# Side-chain choices in a minibinder against a Microgenomates phosphoesterase

The target is a phosphoesterase from the Microgenomates group, or possibly one domain of it: MRTLVISDSHGHIANLKHIMGFVKKYDISAVIHAGDWNTIESVKTVLEFGVPLYTVMGNADIDEGMEEYLTLNTKGFDRDFLKIEIDGRKIGIIHKALINDKRFESLDVLISGHYHSKEEKMVDFVKFVRPGAVINGVNFAIYETENNSIEFISEKYD

The starting design is a 66-residue minibinder: GRAFTYKELEEAVRAYMKKNPKATEDEVVADIKDQIVDFVKKNPEYKKGLARRIIILEKIVKRLSQ

Modelled complex:
Amino acid sequence: MRTLVISDSHGHIANLKHIMGFVKKYDISAVIHAGDWNTIESVKTVLEFGVPLYTVMGNADIDEGMEEYLTLNTKGFDRDFLKIEIDGRKIGIIHKALINDKRFESLDVLISGHYHSKEEKMVDFVKFVRPGAVINGVNFAIYETENNSIEFISEKYD
Amino acid sequence: GRAFTYKELEEAVRAYMKKNPKATEDEVVADIKDQIVDFVKKNPEYKKGLARRIIILEKIVKRLSQ
């Protein structure tokens, strides 16, 4: 099962729409967003594609009613740290990951944002992943549950 | 006041880089972004401009890191 992983979109509707255009190409079953949406409008844009959304809040998610909106309208949400299971894979989602956070110990993969660069690294048998920031371009990752793998995708338009 | 105009953002970036000469572009953007968010929390009339300030911040950091 493939999940589309993004973060730090900061209200960039055009980049979000472009990224969501790849859902069919990569056979995406769920979207994970690691926070810093900035606006409810940008969340609505992603939800309009009809794919289940799992998300957390980042520090820039200051729209009034954002927490309530995410609670009511997503497949899974927590203000701070969301732990989900897809195909037996334990996935943690947090906006800013601190390496020594004990909540990560049981995970296969931890997905985070806050820093706008891409990262994939192993810490104590947990794969730490940052997809790169949507505000900077068409940047996303695909997480494949079968082999616990990440593929980073950045695409330019002609 | 510190409204994070284009000039104030550039001054903040230059000051941060001078104080933290080994900081990565990632770290400069993230830490100044947090300052902008804290300012907007205390000054809600600036909320509409938050995303624009983050975009400008990214551009300034990229330019000054070359």

The site consists mostly of target loops. It includes a polar cluster (D8, D36, H10, H114 and H116), a patch formed by Y115, S117 and the strand residue R130, and a loop running from N59 to E64. A target helix adds I135 and N136. The binder meets this surface with helices 2 and 3.

Nothing here has been measured at the bench: structures and outcomes alike are computed. Every substitution is in the binder, and each mutant is made from, and compared with, the best design so far.

## Helices 2 and 3 across the target's loops

I54→D leaves the binder's predicted hold on the target far looser than that of the starting design. The isoleucine, on helix 3, rests against target H10 and I135, whereas the aspartate mutant has no reliable placement. The likely cost is losing a nonpolar contact while pushing a carboxylate into a sheltered spot, where it would have to shed water.

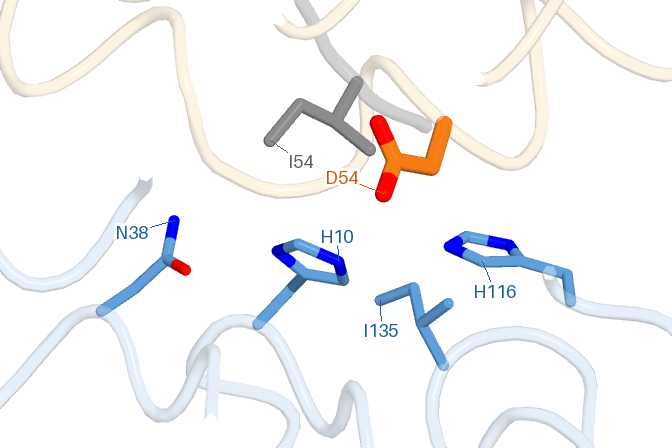
I54→D beside target H10, N38, H116 and I135, with the old side chain gray, the new one orange and target residues blue. These views use one predicted model apiece and draw its polar contacts as dashes; the discussion ignores those that don't recur across predictions.

Under D26→N/K33→A, the interface is expected to become far weaker. Both positions lie on helix 2. Binder D26 touches target Y115 and S117, hydrogen-bonds to S117 and the backbone of H116 and S117, and forms a salt bridge with R130. Binder K33 pairs with target D8 and D36, lies against H10, and hydrogen-bonds to H116 and the H114 backbone. The mutant's position is uncertain. Removing a positive charge from between acidic residues looks costly, but the two effects cannot be separated.

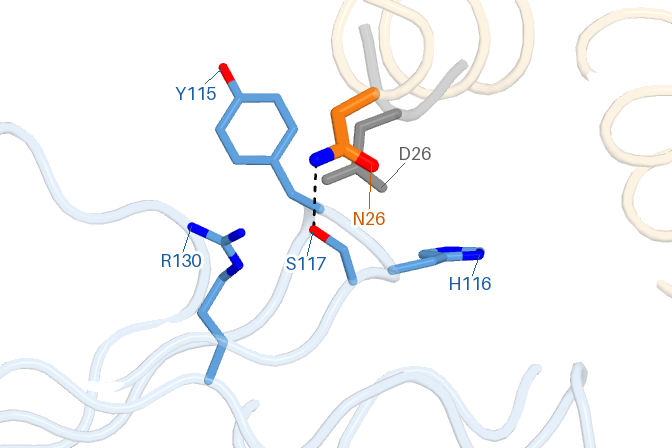
D26→N with target Y115, H116, S117 and R130.

With A30→I, predicted binding goes down. The alanine's methyl group, on helix 2, sits against target H114 and Y115, and the isoleucine mutant does not settle into a clear binding mode. A bulkier, branched side chain probably holds the helix away from those rings.

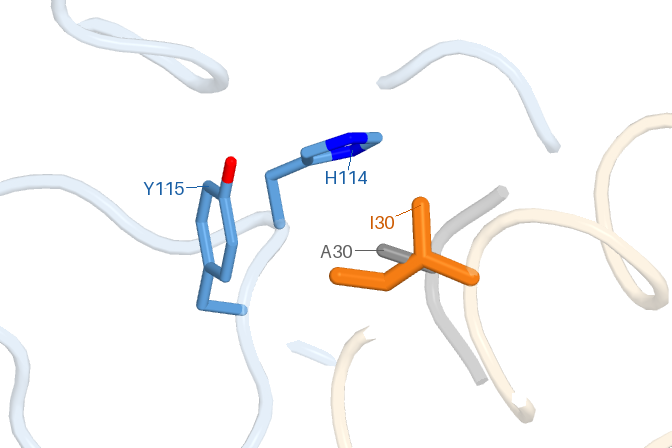
A30→I next to target H114 and Y115.

Following V37→I, the modelled complex shows essentially unchanged binding, so valine stays. On helix 2, valine contacts target A60, and isoleucine reaches N59 as well. Meanwhile, binder L50 loses touch with target I62, and binder D26 loses its bond to the target H116 backbone. There seems to be room for an extra carbon, with no net benefit.

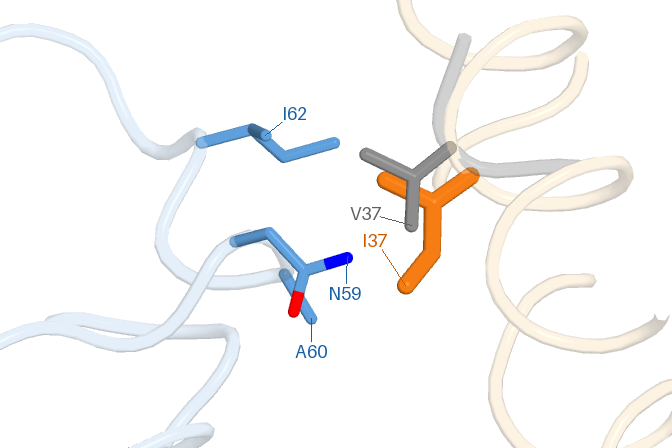
V37→I with target N59, A60 and I62.

## Binder position 26 and the surrounding helices

The D26→E mutant is predicted to bind less strongly than the best design so far, which is still the starting design. Glutamate keeps the charge that pairs with target R130, yet the mutant cannot be placed with confidence. Its extra methylene may put the carboxylate out of register with the hydrogen-bond donors around target S117.

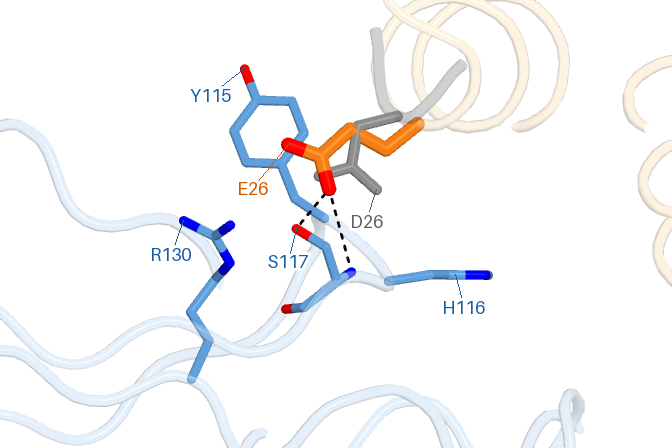
D26→E with target Y115, H116, S117 and R130.

D26→S/V37→M leaves the computed hold far looser. Serine is shorter than aspartate and cannot form the salt bridge to target R130, while methionine puts a long, flexible chain where a compact valine meets target A60. No dependable complex emerges, and either substitution, or both, could be responsible.

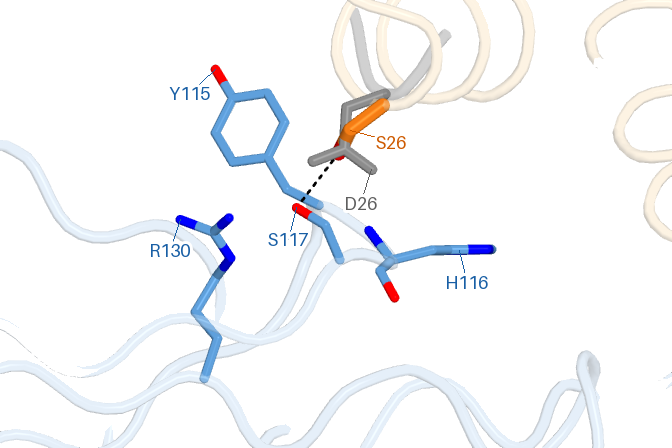
D26→S with target Y115, H116, S117 and R130.

Under D26→R/L50→Y, the predicted interface becomes far weaker. Arginine brings a positive charge toward target R130, and tyrosine enlarges a helix 3 residue that leans on target I62. Repulsion and crowding are both plausible, but the mutant's placement is unresolved and neither substitution is tested alone.

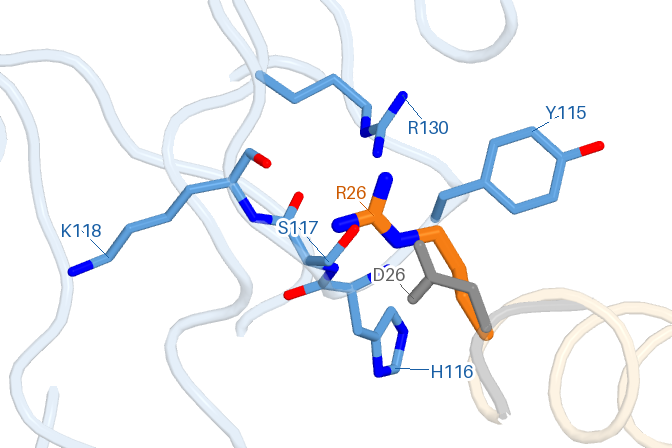
D26→R, laid onto the earlier design's pose, with target Y115, H116, S117, K118 and R130.

With M17→K/K62→A, predicted binding stays about where it is, and the pair is not carried forward. Binder positions 17, on helix 1, and 62, on helix 3, make no lasting contact with the target before or after, which probably explains the tolerance. The bond from binder D26 to the target H116 backbone drops out again, at no evident cost.

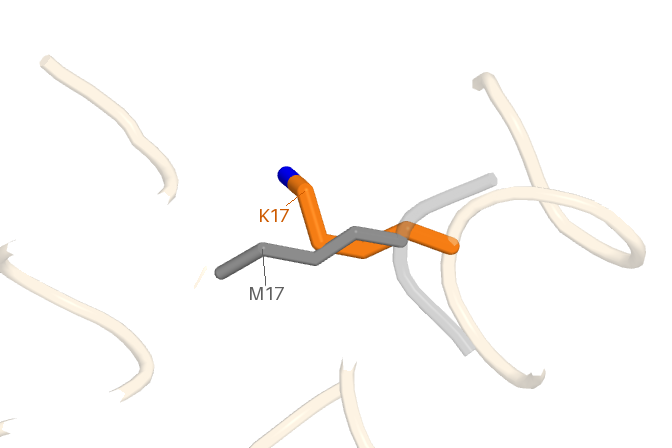
M17→K, with no target residue close enough to be drawn.

Following D26→Y, the modelled complex shows roughly unchanged binding, and aspartate is retained. Tyrosine gives up the hydrogen bonds and the salt bridge to target R130, and instead lies against target H116 and S117. The ring's broad surface may compensate for the lost polar contacts. An acid is therefore not required here in these predictions, and a lost salt bridge is not enough to explain the other mutants at this position.

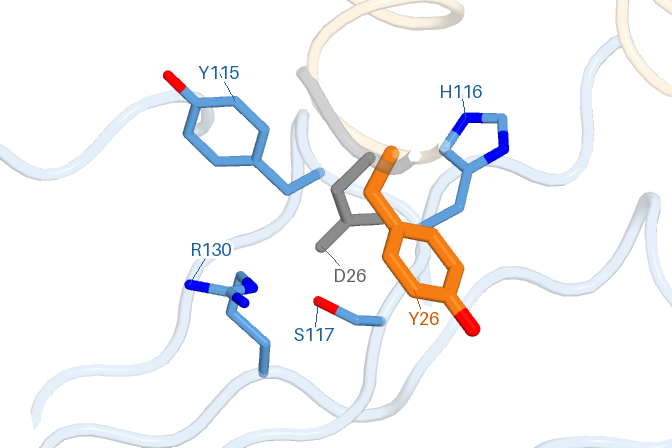
D26→Y with target Y115, H116, S117 and R130.

## Along the target's H114 and N59 loops

The V29→R/V37→Y mutant is predicted to bind far less strongly than the best design so far. On helix 2, V29 only grazes target H116, while binder V37 contacts target A60. Both replacements are much larger, and the mutant has no well-defined bound position. Crowding is a reasonable guess, though it cannot be pinned on either site.

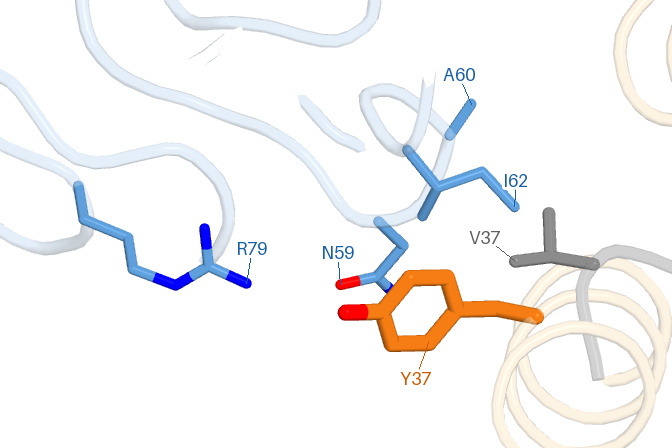
V37→Y with target N59, A60, I62 and R79.

With A30→L, predicted binding drops sharply. The alanine's contact with target H114 and Y115 gives way to an uncertain arrangement. Leucine suits a helix well and branches farther from the backbone than isoleucine does, so the two results together suggest a lack of space at this position.

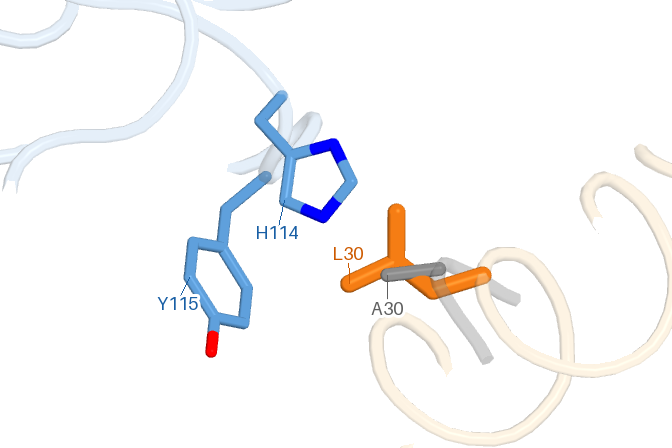
A30→L next to target H114 and Y115.

D34→N leaves the computed hold much as it was, so aspartate stays. Either residue hydrogen-bonds from helix 2 to target N59, suggesting that this contact needs a polar group but no charge. Binder D26 loses its close packing with target S117, and binder K47 its contact with target I62, without an apparent penalty.

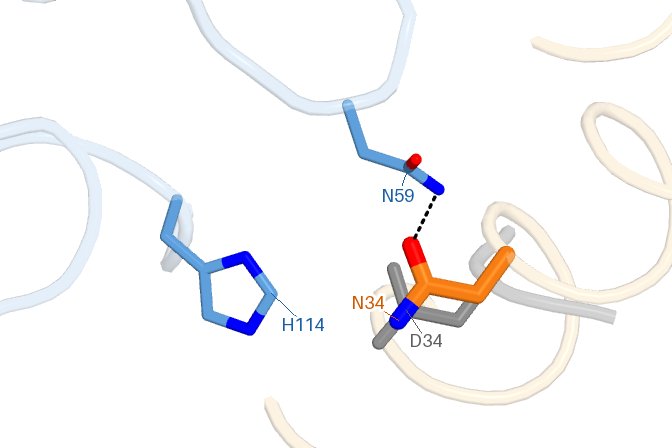
D34→N with target N59 and H114.

Under L50→K, the interface is expected to weaken. Leucine makes a nonpolar contact with target I62, and the lysine mutant cannot be positioned reliably. That contact also disappears in the V37→I mutant without harm, so the trouble may lie with lysine itself, either as a charge beside a hydrophobic residue or as a poorer fit within the binder.

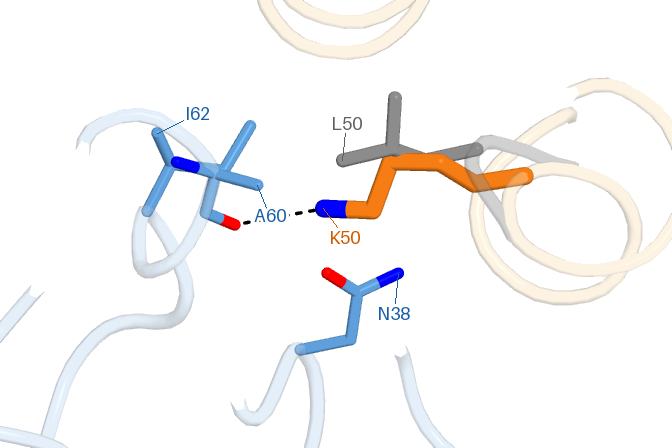
L50→K with target N38, A60 and I62.

## Helix 3 near target H10, H116 and I135

With A51→M, predicted binding goes up, and this mutant becomes the best design so far. Alanine only brushes target H10, N38 and I135, whereas methionine settles against G11, H12 and I135, apparently filling unused space. Binder E58 also gains a hydrogen bond to target N136. The improvement comes even though binder K47 and L50 leave target I62 and binder D26 loses its bond to the target H116 backbone.

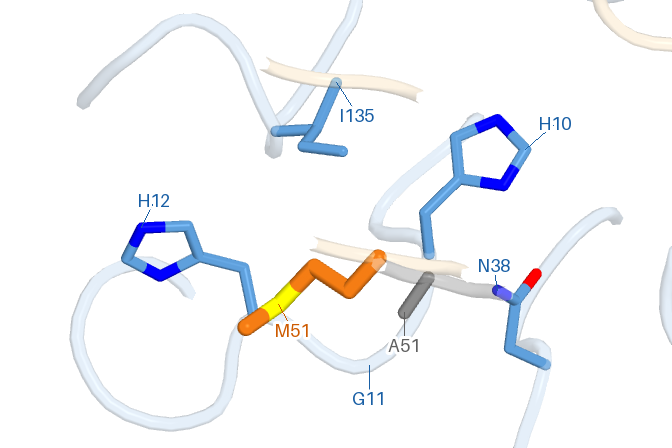
A51→M with target H10, G11, H12, N38 and I135.

Following E27→S/M51→T, the modelled complex shows improved binding, and both substitutions are carried forward. Threonine trades methionine's contacts with target G11, H12 and I135 for a hydrogen bond to the H10 backbone. Binder position 27, on helix 2, just skims target Y115 before and after. A short side chain has less freedom to lose on binding, which makes the threonine bond an appealing explanation, but serine may contribute too.

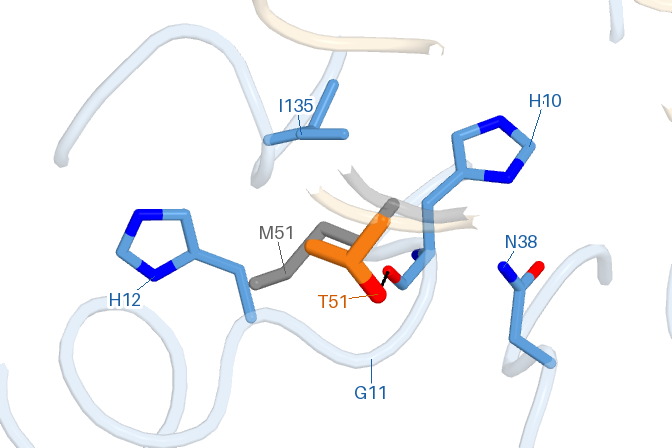
M51→T with target H10, G11, H12, N38 and I135.

The I54→Y mutant is predicted to bind far less strongly than the best design so far. Tyrosine still contacts target H10 and I135. Binder K33 even gains hydrogen bonds to target H10 and H116, and binder D26 regains its bond to the target H116 backbone. The contacts do not explain the drop, though a large ring with a polar tip may fit poorly in a space that suits isoleucine.

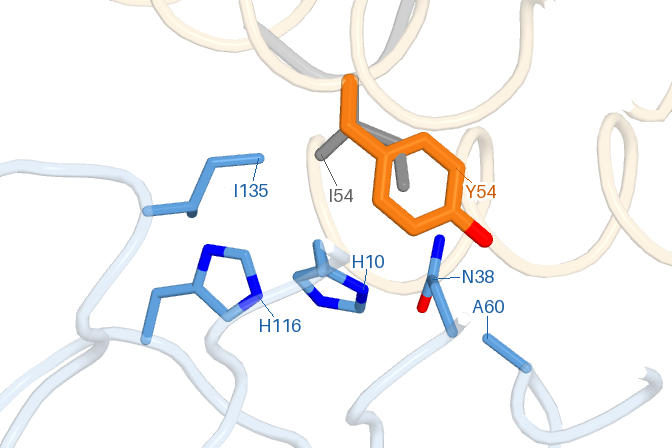
I54→Y with target H10, N38, A60, H116 and I135.

E58→D tightens the predicted hold and joins S27 and T51 in the best design so far. Glutamate, on helix 3, lies against target H116 and hydrogen-bonds to both H116 and N136. Aspartate keeps the H116 bond and simply rests against N136. Elsewhere, binder V29 now presses on target H116, and binder K33 gains hydrogen bonds to target H10 and H116. The shorter acid may let the helices seat better, although the same lysine bonds appear with I54→Y and so cannot guarantee a gain.

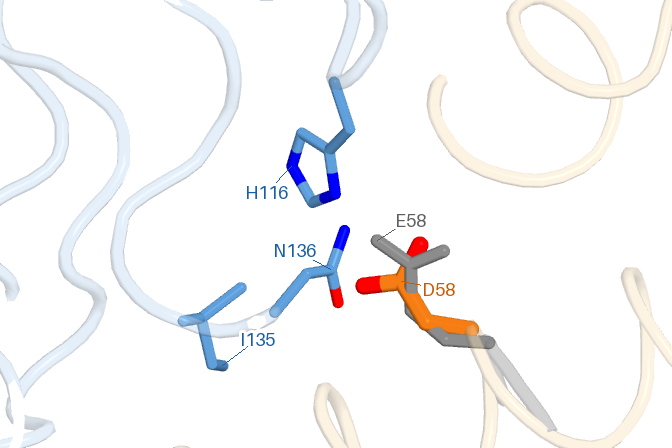
E58→D with target H116, I135 and N136.

## Helix 2 near target H116 and N59

Under V29→Y, the predicted interface becomes far weaker, so valine is kept. Tyrosine maintains the contact with target H116, but binder K33, one helical turn away, loses its hydrogen bonds to target H10, H116 and the H114 backbone. The ring probably disturbs the way its neighbour sits in the polar cluster.

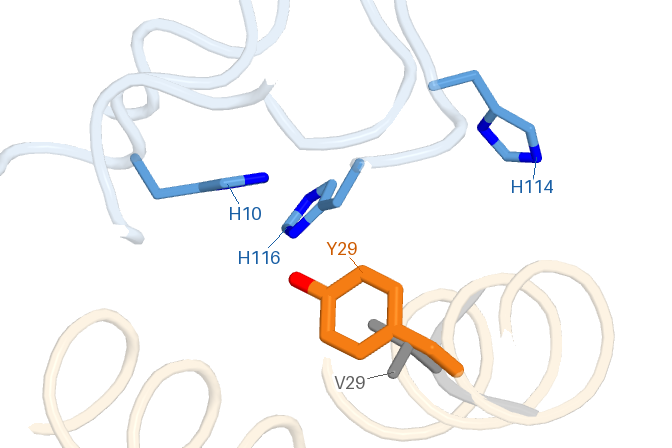
V29→Y with target H10, H114 and H116.

With D34→F, computed binding goes down, and the substitution is dropped. The hydrogen bond to target N59 is replaced by a glancing touch. Since asparagine keeps that bond and is tolerated, the likely problem is phenylalanine's lack of a hydrogen-bonding group, perhaps compounded by its bulk.

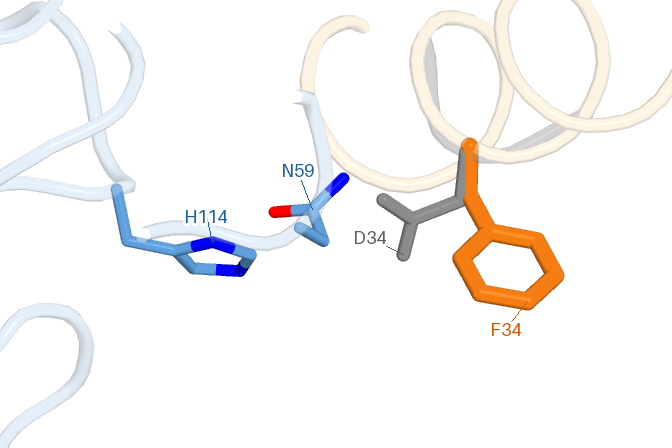
D34→F with target N59 and H114.

## The interface as a whole

The best design overall differs from the start by E27→S/A51→T/E58→D: GRAFTYKELEEAVRAYMKKNPKATEDSVVADIKDQIVDFVKKNPEYKKGLTRRIIILDKIVKRLSQ

It is predicted to bind far better than the starting design, and its interface is modelled with confidence. In that complex, binder T51 both touches and hydrogen-bonds to target H10, and binder K47 forms a salt bridge with target D63.

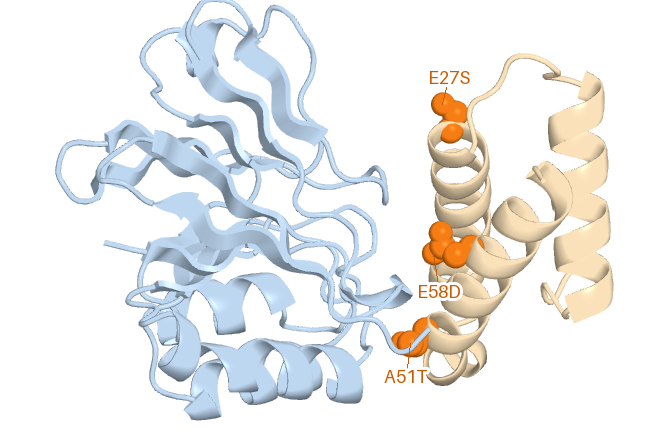
The whole final complex, with the target pale blue, the binder pale orange and side chains that differ from the start as orange spheres.

On binder helix 2, the predictions favor a lysine at 33 reaching target D8, D36 and the nearby histidines, although it is never replaced on its own. Around it they favor compact nonpolar residues: valine at 29, alanine at 30, and valine or isoleucine at 37. Position 34 suits a hydrogen-bonding partner for target N59, either aspartate or asparagine. Position 26 does about equally well with aspartate's polar network or tyrosine's ring.

On binder helix 3, they favor isoleucine at 54 against target H10 and I135, leucine over lysine at 50, and the shorter acid at 58 beside target H116. At 51, methionine improves on alanine, and threonine does better still when accompanied by serine at 27. Binder V40 and K41 on target I62, and binder I55 on target H12 and I135, complete the modelled interface but are not varied.

The predictions argue against bulk at binder positions 29 and 30, glutamate at 26, phenylalanine at 34, and aspartate or tyrosine at 54. Near the target's histidines, they mostly favor modest side chains that leave room for the binder's central lysine to seat.